Student: The target is Regulator, from Actinomycetes, possibly just one domain of it: MPPWEIPSDQLPPVAAVQKLLRALADPVRLEMVRRLAADPAGEAPCSDLYEGLNKSTATHHFKILVEAGAFRPVMVGPSRGHRLRRDALQEAAPGLLDALMGALARQD

The starting nanobody is: QLQLVESGGGLVQAGGSMRLSCAASGTINYMIVGWHRQAPGKQRELVAKIFTGYTHSDDSVKGRFTISRDNTKNTVYLQMNSLKVEDTAVYYCAAQPNILTPSNYWGQGTQVTVSS

A model of the two together, with the target as the first chain:
Amino acid sequence: MPPWEIPSDQLPPVAAVQKLLRALADPVRLEMVRRLAADPAGEAPCSDLYEGLNKSTATHHFKILVEAGAFRPVMVGPSRGHRLRRDALQEAAPGLLDALMGALARQD
Amino acid sequence: QLQLVESGGGLVQAGGSMRLSCAASGTINYMIVGWHRQAPGKQRELVAKIFTGYTHSDDSVKGRFTISRDNTKNTVYLQMNSLKVEDTAVYYCAAQPNILTPSNYWGQGTQVTVSS
């Protein structure tokens, strides 16, 4: 296995709802989630997620989202990236992702 | 820089229908795209927004206007049915690339005039 990707049986479980909500409440992390949700496969290379952040700051946010069980590291073609763990999120917190994405489509 | 070009506006009788198009010069598939309108002497107001398959419409147009997109053409549409004189305005396309910055890309607008 490449050192970037984590085997499925070693991924953190989706966190309890309070920790999951704290991971999602940060504006940078919420935008990272939105950006992945926009892709049909739920993936983006890390470079699409930086959005003007330096790499150490972005890595901090990725780590929080991976540890909360929202993201998994994956390879996107030749590049390091992340995938939104849609099915795991739906099982642990039914409807949460859809509600958040729908709310973002509505707000000014 | 991303460019947005609106088309499809014109003169229509009340009760009629019209479809506006917003063609983008590049990919907008990850952006929040919307239509706004500005009637003479009024502030620009939101009409409808789309992000992926999620849509929202202002209450004044709900049930009459439908926003949709074709990502293969980098185009967003506004289908306007049951038009009223009150819908007369310049209609603008706006694309928000992310939620962290306040700026949209804006089109130049297309005039819609609804006559009685």
């Amino acid at each position: 296995m490449p050192p970037w990707e984590i085997p499925s049986d070693q991924l953190p479980p989706v966190a309890a709802v309070q920790k999951l909500l704290r991971a999602l409440a940060d504006p940078v992390r919420l935008e990272m989630v939105r950006r992945l949700a926009a892709d049909p496969a739920g993936e983006a290379p890390c470079s699409d997620l930086y959005e003007g952040l330096n790499k150490s700051t972005a890595t901090h946010h990725f780590k929080i989202l991976v540890e909360a069980g929202a993201f998994r590291p994956v390879m996107v073609g030749p590049s390091r990236g992340h995938r939104l763990r849609r099915d795991a999120l739906q099982e642990a917190a039914p409807g949460l992702l859809d509600a958040l994405m729908g709310a973002l489509a509505r707000q000014d | 820089q991303l460019q947005l070009v609106e088309s499809g506006g014109g003169l229509v009788q009340a009760g009629g229908s019209m479809r506006l198009s917003c063609a983008a010069s590049g990919t907008i598939n990850y952006m929040i795209v919307g239509w706004h309108r500005q009637a003479p002497g009024k502030q620009r107001e939101l009409v409808a927004k789309i992000f992926t398959g999620y849509t929202h419409s202002d209450d004044s147009v709900k049930g009459r206007f439908t926003i949709s997109r074709d990502n293969t053409k980098n185009t967003v549409y506004l289908q306007m049915n049951s038009l009223k004189v009150e819908d007369t305005a310049v209609y603008y396309c706006a694309a928000q690339p992310n939620i962290l910055t306040p700026s949209n890309y804006w089109g130049q607008g297309t005039q819609v005039t609804v006559s009685s």

Tutor: Every structure and outcome here is computed, not measured.

Student: Numbering each chain sequentially, where does mutating the binder's phenylalanine 51 to tyrosine leave it relative to the start?

Tutor: Far behind in predicted binding. Phe51, in CDR2, rests against the target's Arg34, Ala38, Met101 and Ala105. The variant has no reliable placement, perhaps because the added hydroxyl fits poorly there. The start remains our template, the best design so far.

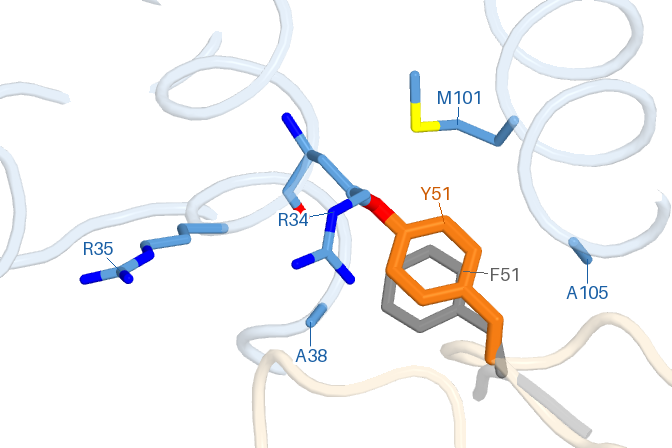
Phenylalanine 51 (gray) to tyrosine (orange), with target Arg34, Ala38, Met101 and Ala105 in blue. In every panel, a dashed line is a polar contact in that particular model; the discussion ignores those that don't recur across predictions.

Student: Rank isoleucine 32 to valine plus leucine 100 to asparagine against the template.

Tutor: The template is predicted to bind far more strongly. Ile32 in CDR1 only grazes the target, while Leu100 in CDR3 lies against target Pro27 and Glu31. The variant cannot be placed confidently. Losing leucine's nonpolar surface may matter, but neither mutation is tested alone.

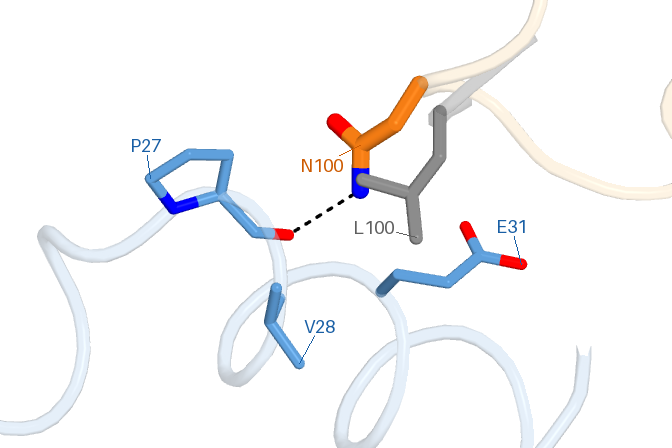
Leucine 100 to asparagine, near target Pro27, Val28 and Glu31.

Student: Is tyrosine 54 to isoleucine an upgrade?

Tutor: No, a large predicted downgrade. Tyr54 in CDR2 hydrogen-bonds to target Asp98 and covers Met101 and Gly102. Isoleucine has neither hydroxyl nor ring, which may explain why no convincing complex emerges.

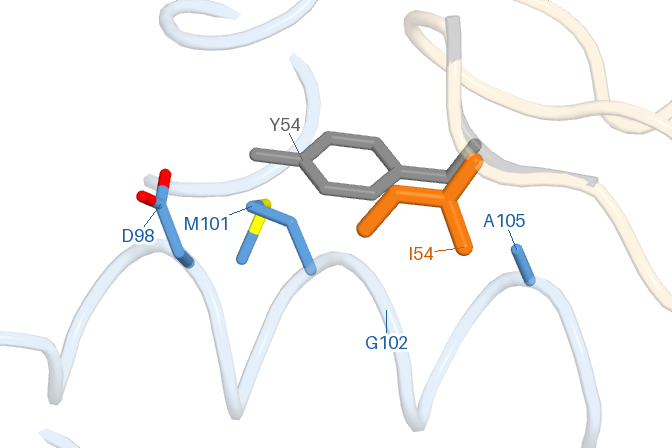
Tyrosine 54 to isoleucine, overlaid on the template's pose beside target Asp98, Met101 and Gly102.

Student: Where does asparagine 29 to lysine with phenylalanine 51 to aspartate stand?

Tutor: Ahead in predicted binding, so it becomes the template. Asn29 in CDR1 merely brushes target Ala38, whereas Lys29 forms a salt bridge with target Asp39. Asp51 trades some nonpolar contact for a salt bridge with target Arg34. The binder's Tyr30 also gains a hydrogen bond to target Asp48, while its Pro97 loses one to Arg34. Both charge pairs plausibly help, though this trial cannot divide the credit.

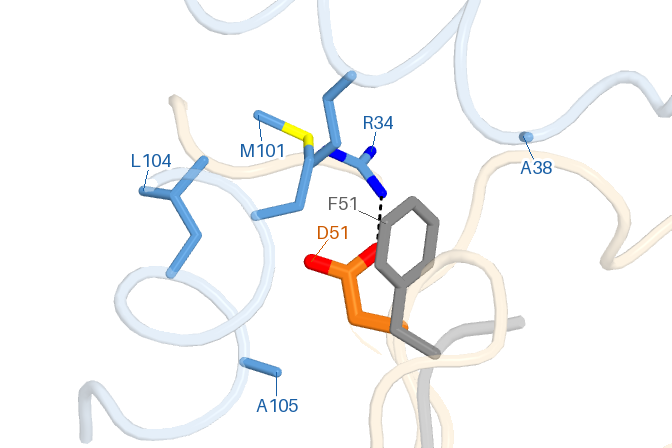
Phenylalanine 51 to aspartate, near target Arg34, Met101 and Ala105.

Student: Which binds more strongly, the template or isoleucine 32 to arginine with proline 102 to serine?

Tutor: The template, by prediction. Arg32 exchanges contact with target Arg34 for hydrogen bonds to the target backbone at Leu104 and Gln107. Binder position 102 makes no lasting contact either way. A positive charge near Arg34 might outweigh the new bonds, or losing proline might loosen CDR3.

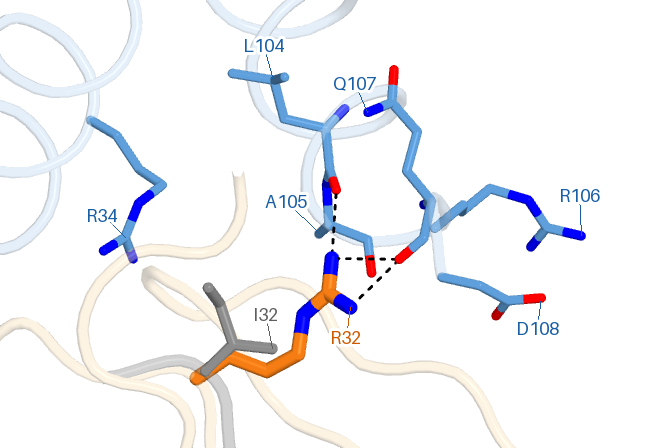
Isoleucine 32 to arginine, near target Arg34, Leu104 and Gln107.

Student: Is isoleucine 32 to proline plus asparagine 98 to serine an upgrade?

Tutor: No, a computed downgrade. Pro32 still touches target Arg34. Ser98 in CDR3 stays against target Glu31 but lacks asparagine's hydrogen bond to Glu51. Either that loss or backbone strain from proline could be responsible.

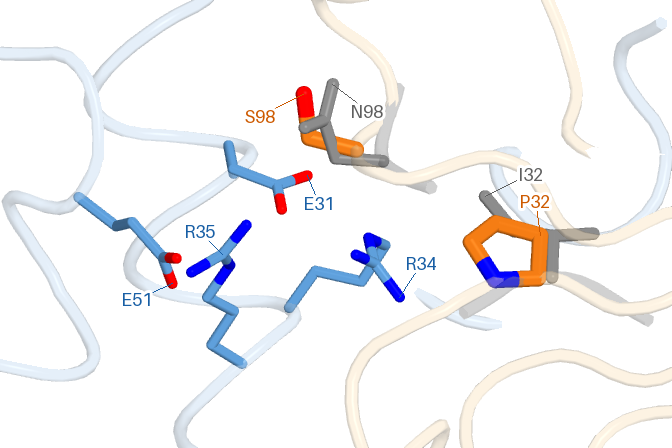
Asparagine 98 to serine and isoleucine 32 to proline, near target Glu31, Arg34 and Glu51.

Student: Where does tyrosine 54 to valine stand?

Tutor: Behind the template, as modelled. Val54 touches target Ala105, giving up the Asp98 hydrogen bond and the contacts with Met101 and Gly102. As with isoleucine, a short branched side chain seems unable to replace tyrosine's reach and hydroxyl.

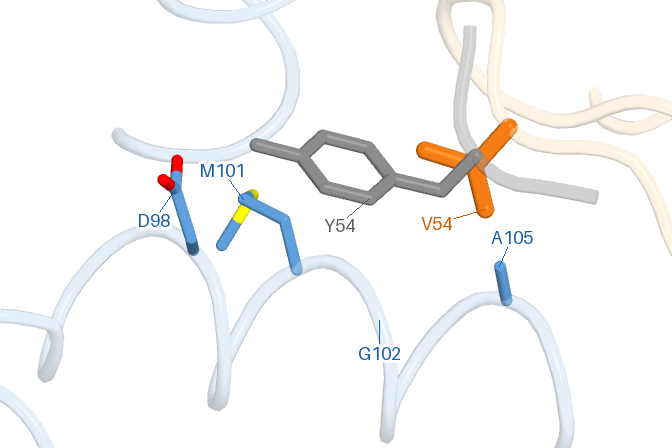
Tyrosine 54 to valine, near target Asp98, Met101 and Ala105.

Student: Rank threonine 52 to methionine against the template.

Tutor: The template is expected to bind more strongly. Thr52 in CDR2 nestles against target Arg34, Ala37 and Ala38, while methionine keeps only Ala38. A long side chain probably fits poorly so close to this helix.

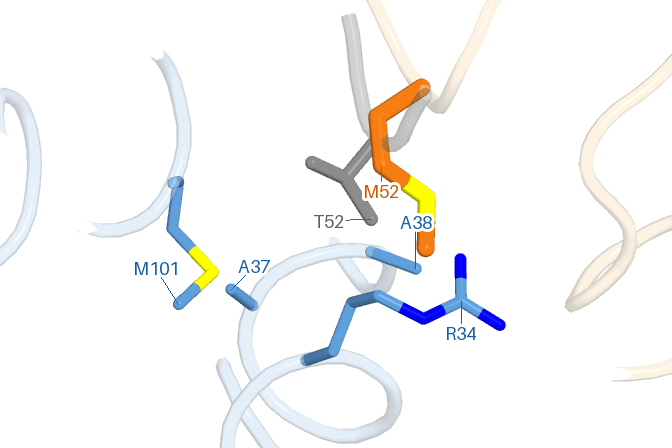
Threonine 52 to methionine, near target Arg34, Ala37 and Ala38.

Student: Is aspartate 51 to tryptophan with isoleucine 99 to serine an upgrade?

Tutor: No, a steep predicted downgrade. Trp51 adds contact with target Met101 and Leu104 but forfeits the Arg34 salt bridge. Ser99 in CDR3 adds a hydrogen bond to target Glu31 but loses isoleucine's packing against Leu30, Glu31 and Arg34. Either loss could be costly.

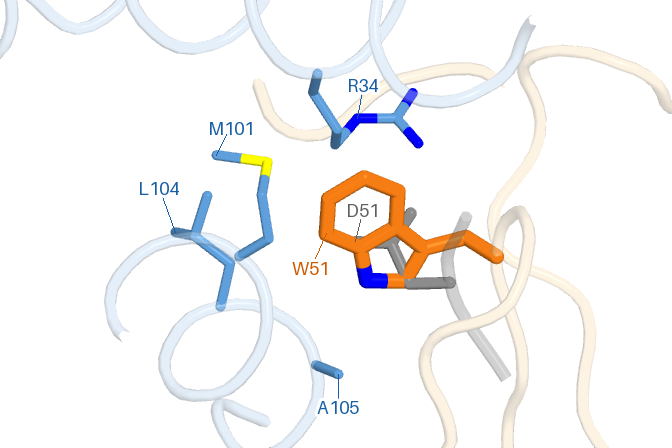
Aspartate 51 to tryptophan, near target Arg34, Met101 and Leu104.

Student: Where does proline 97 to alanine stand?

Tutor: About level in predicted binding, so the template keeps proline. Both residues only skim the target around Arg35, suggesting that this CDR3 side chain contributes little.

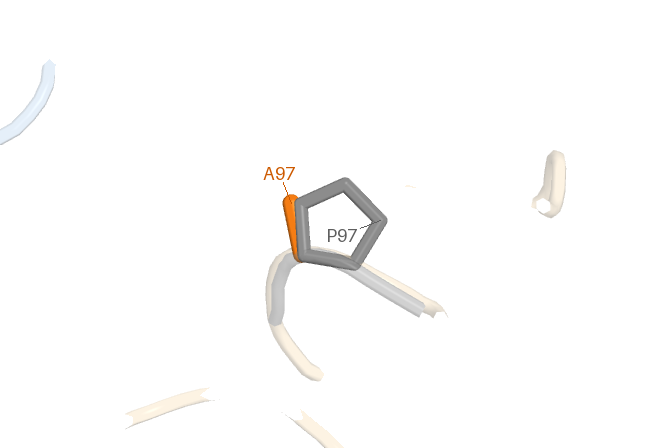
Proline 97 to alanine, with no target residue close enough to draw.

Student: Which binds more strongly, the template or asparagine 98 to serine alone?

Tutor: The variant appears stronger in the predictions and becomes the template. Ser98 keeps the contact with target Glu31 and drops the hydrogen bond to Glu51, so the contacts do not explain the gain. The result does point to Pro32 as the liability in the earlier pairing.

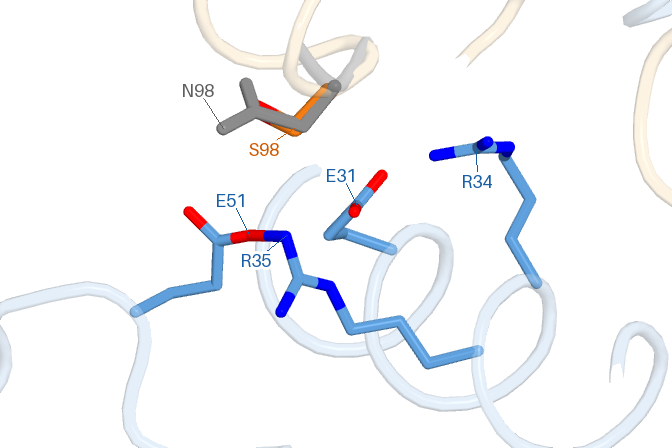
Asparagine 98 to serine, near target Glu31 and Glu51.

Student: Is isoleucine 99 to valine an upgrade?

Tutor: No, a large computed downgrade. Valine preserves the backbone hydrogen bond to target Glu31 but no longer reaches Leu30, and the binder's Leu100 loses touch with target Val28. Serine also misses Leu30, so nonpolar reach seems important here, down to a single carbon.

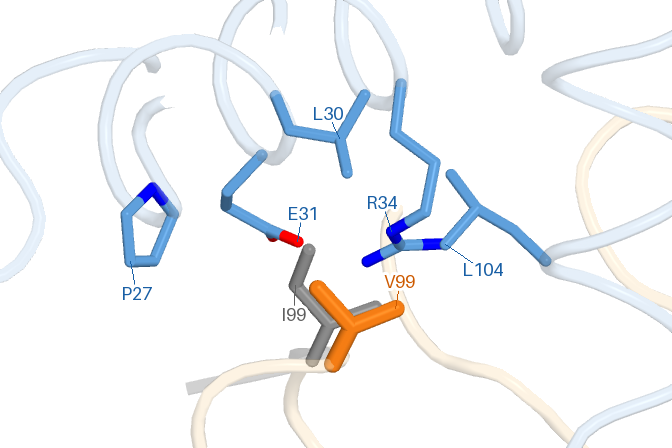
Isoleucine 99 to valine, near target Leu30, Glu31 and Arg34.

Student: Where does lysine 29 to glycine stand?

Tutor: Far behind the template, by prediction. The salt bridge to target Asp39 disappears, as does the hydrogen bond from binder Tyr30 to target Asp48. The charge pair probably anchors CDR1, and glycine's flexibility may unsettle the loop further.

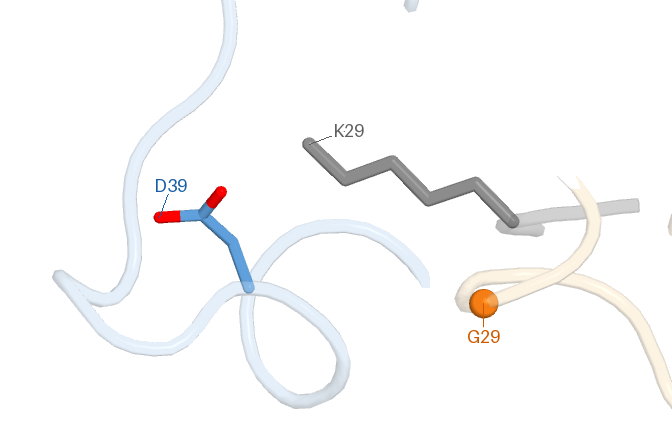
Lysine 29 to glycine, near target Asp39.

Student: Rank isoleucine 32 to leucine plus serine 98 to leucine against the template.

Tutor: The template is far stronger, as modelled. Its Ile32 meets target Arg34 and its Ser98 meets target Glu31, while the variant finds no dependable binding position. Leucine may crowd position 98, but the two effects cannot be separated.

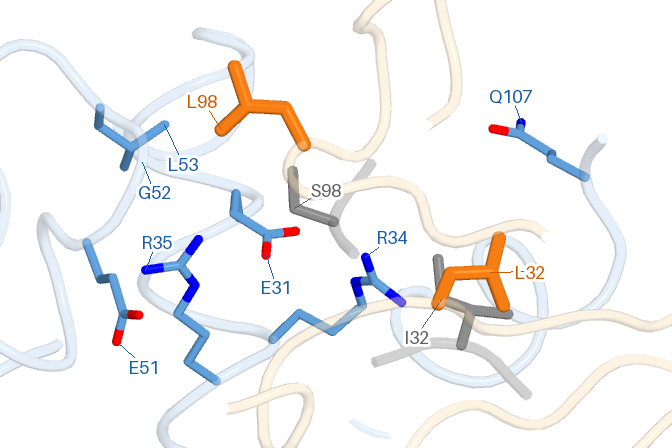
Serine 98 to leucine and isoleucine 32 to leucine, near target Glu31, Arg34 and Arg35.

Student: Is histidine 56 to tyrosine with asparagine 104 to lysine an upgrade?

Tutor: No, more of a predicted sidegrade, and neither is kept. Tyr56 in CDR2 leans on target Arg106 as histidine does. The binder's Asn104 has no stable contact, while Lys104 forms a salt bridge with target Asp108. Competition from water may leave that pair little net benefit.

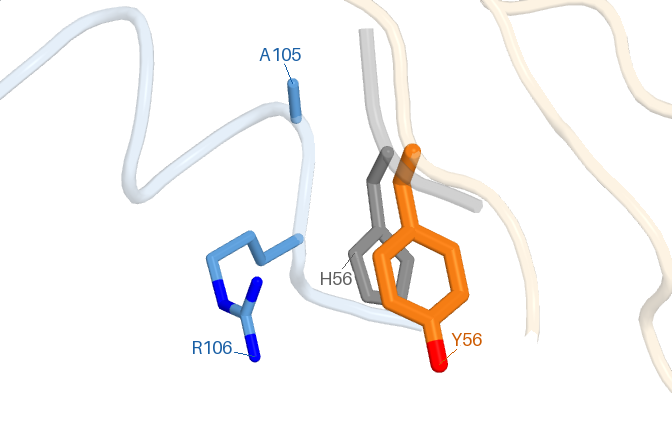
Histidine 56 to tyrosine, near target Ala105 and Arg106.

Student: Where does threonine 52 to alanine stand?

Tutor: Ahead in predicted binding, making it the template. Ala52 stays against target Ala37 and Ala38 and lets go of Arg34. No new contact accounts for the gain, but given the methionine result, a smaller side chain may simply fit better.

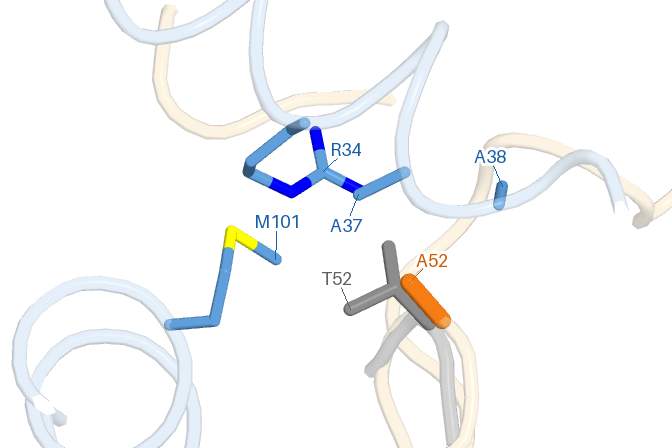
Threonine 52 to alanine, near target Arg34, Ala37 and Ala38.

Student: Which binds more strongly, the template or serine 98 to arginine?

Tutor: The template, by a wide predicted margin. Ser98 sits against target Glu31, which might seem to invite a positive charge, yet the variant has no trustworthy placement. Arginine may be too bulky, or be repelled by the target's Arg34 and Arg35.

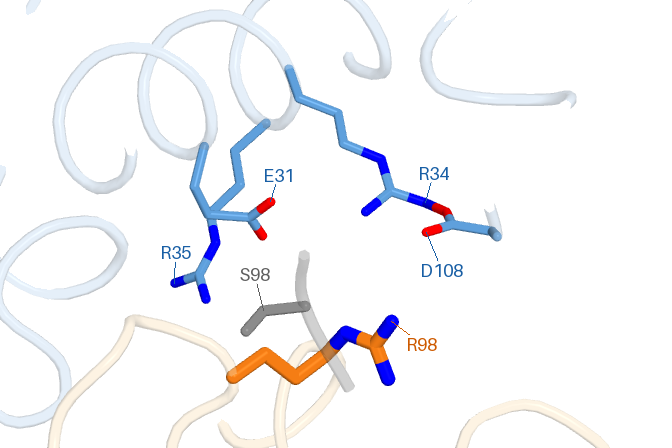
Serine 98 to arginine, near target Glu31, Arg34 and Arg35.

Student: Which design is best overall?

Tutor: The one combining asparagine 29 to lysine, phenylalanine 51 to aspartate, threonine 52 to alanine and asparagine 98 to serine. Its interface is confidently modelled, and it is predicted to bind far better than the start: QLQLVESGGGLVQAGGSMRLSCAASGTIKYMIVGWHRQAPGKQRELVAKIDAGYTHSDDSVKGRFTISRDNTKNTVYLQMNSLKVEDTAVYYCAAQPSILTPSNYWGQGTQVTVSS

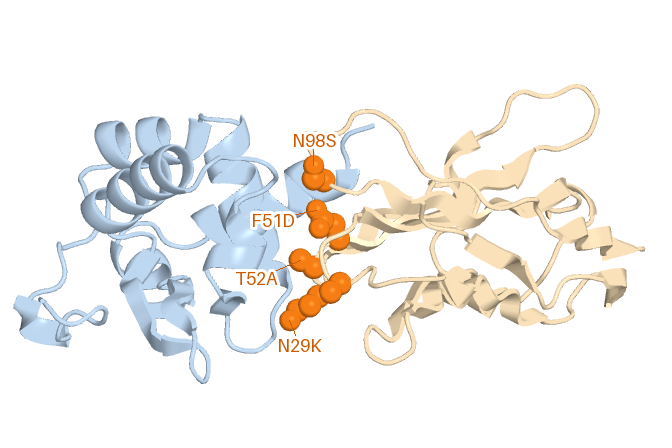
The final complex, with the target pale blue, the binder pale orange and the mutated side chains as orange spheres.

Student: What does this target want from a binder?

Tutor: The predictions favor complementary charges at two binder positions: Lys29 facing target Asp39, and Asp51 facing target Arg34, although aspartate's benefit is never isolated. They favor Tyr54 for bonding to target Asp98 while covering Met101, and Ile99 for its nonpolar reach to target Leu30. Elsewhere, small side chains do best: Ala52 against target Ala37 and Ala38, and Ser98 beside target Glu31. The binder's Tyr30, Lys49, His56 and Leu100 add further contacts, though none is tested alone.

The predictions disfavor bulk at binder positions 52 and 98, shorter side chains at 54 and 99, and glycine at 29. Ile32 is safest left alone, since every variant replacing it falls behind, albeit always alongside another mutation. Fit seems to count for more than simply adding hydrogen bonds or salt bridges.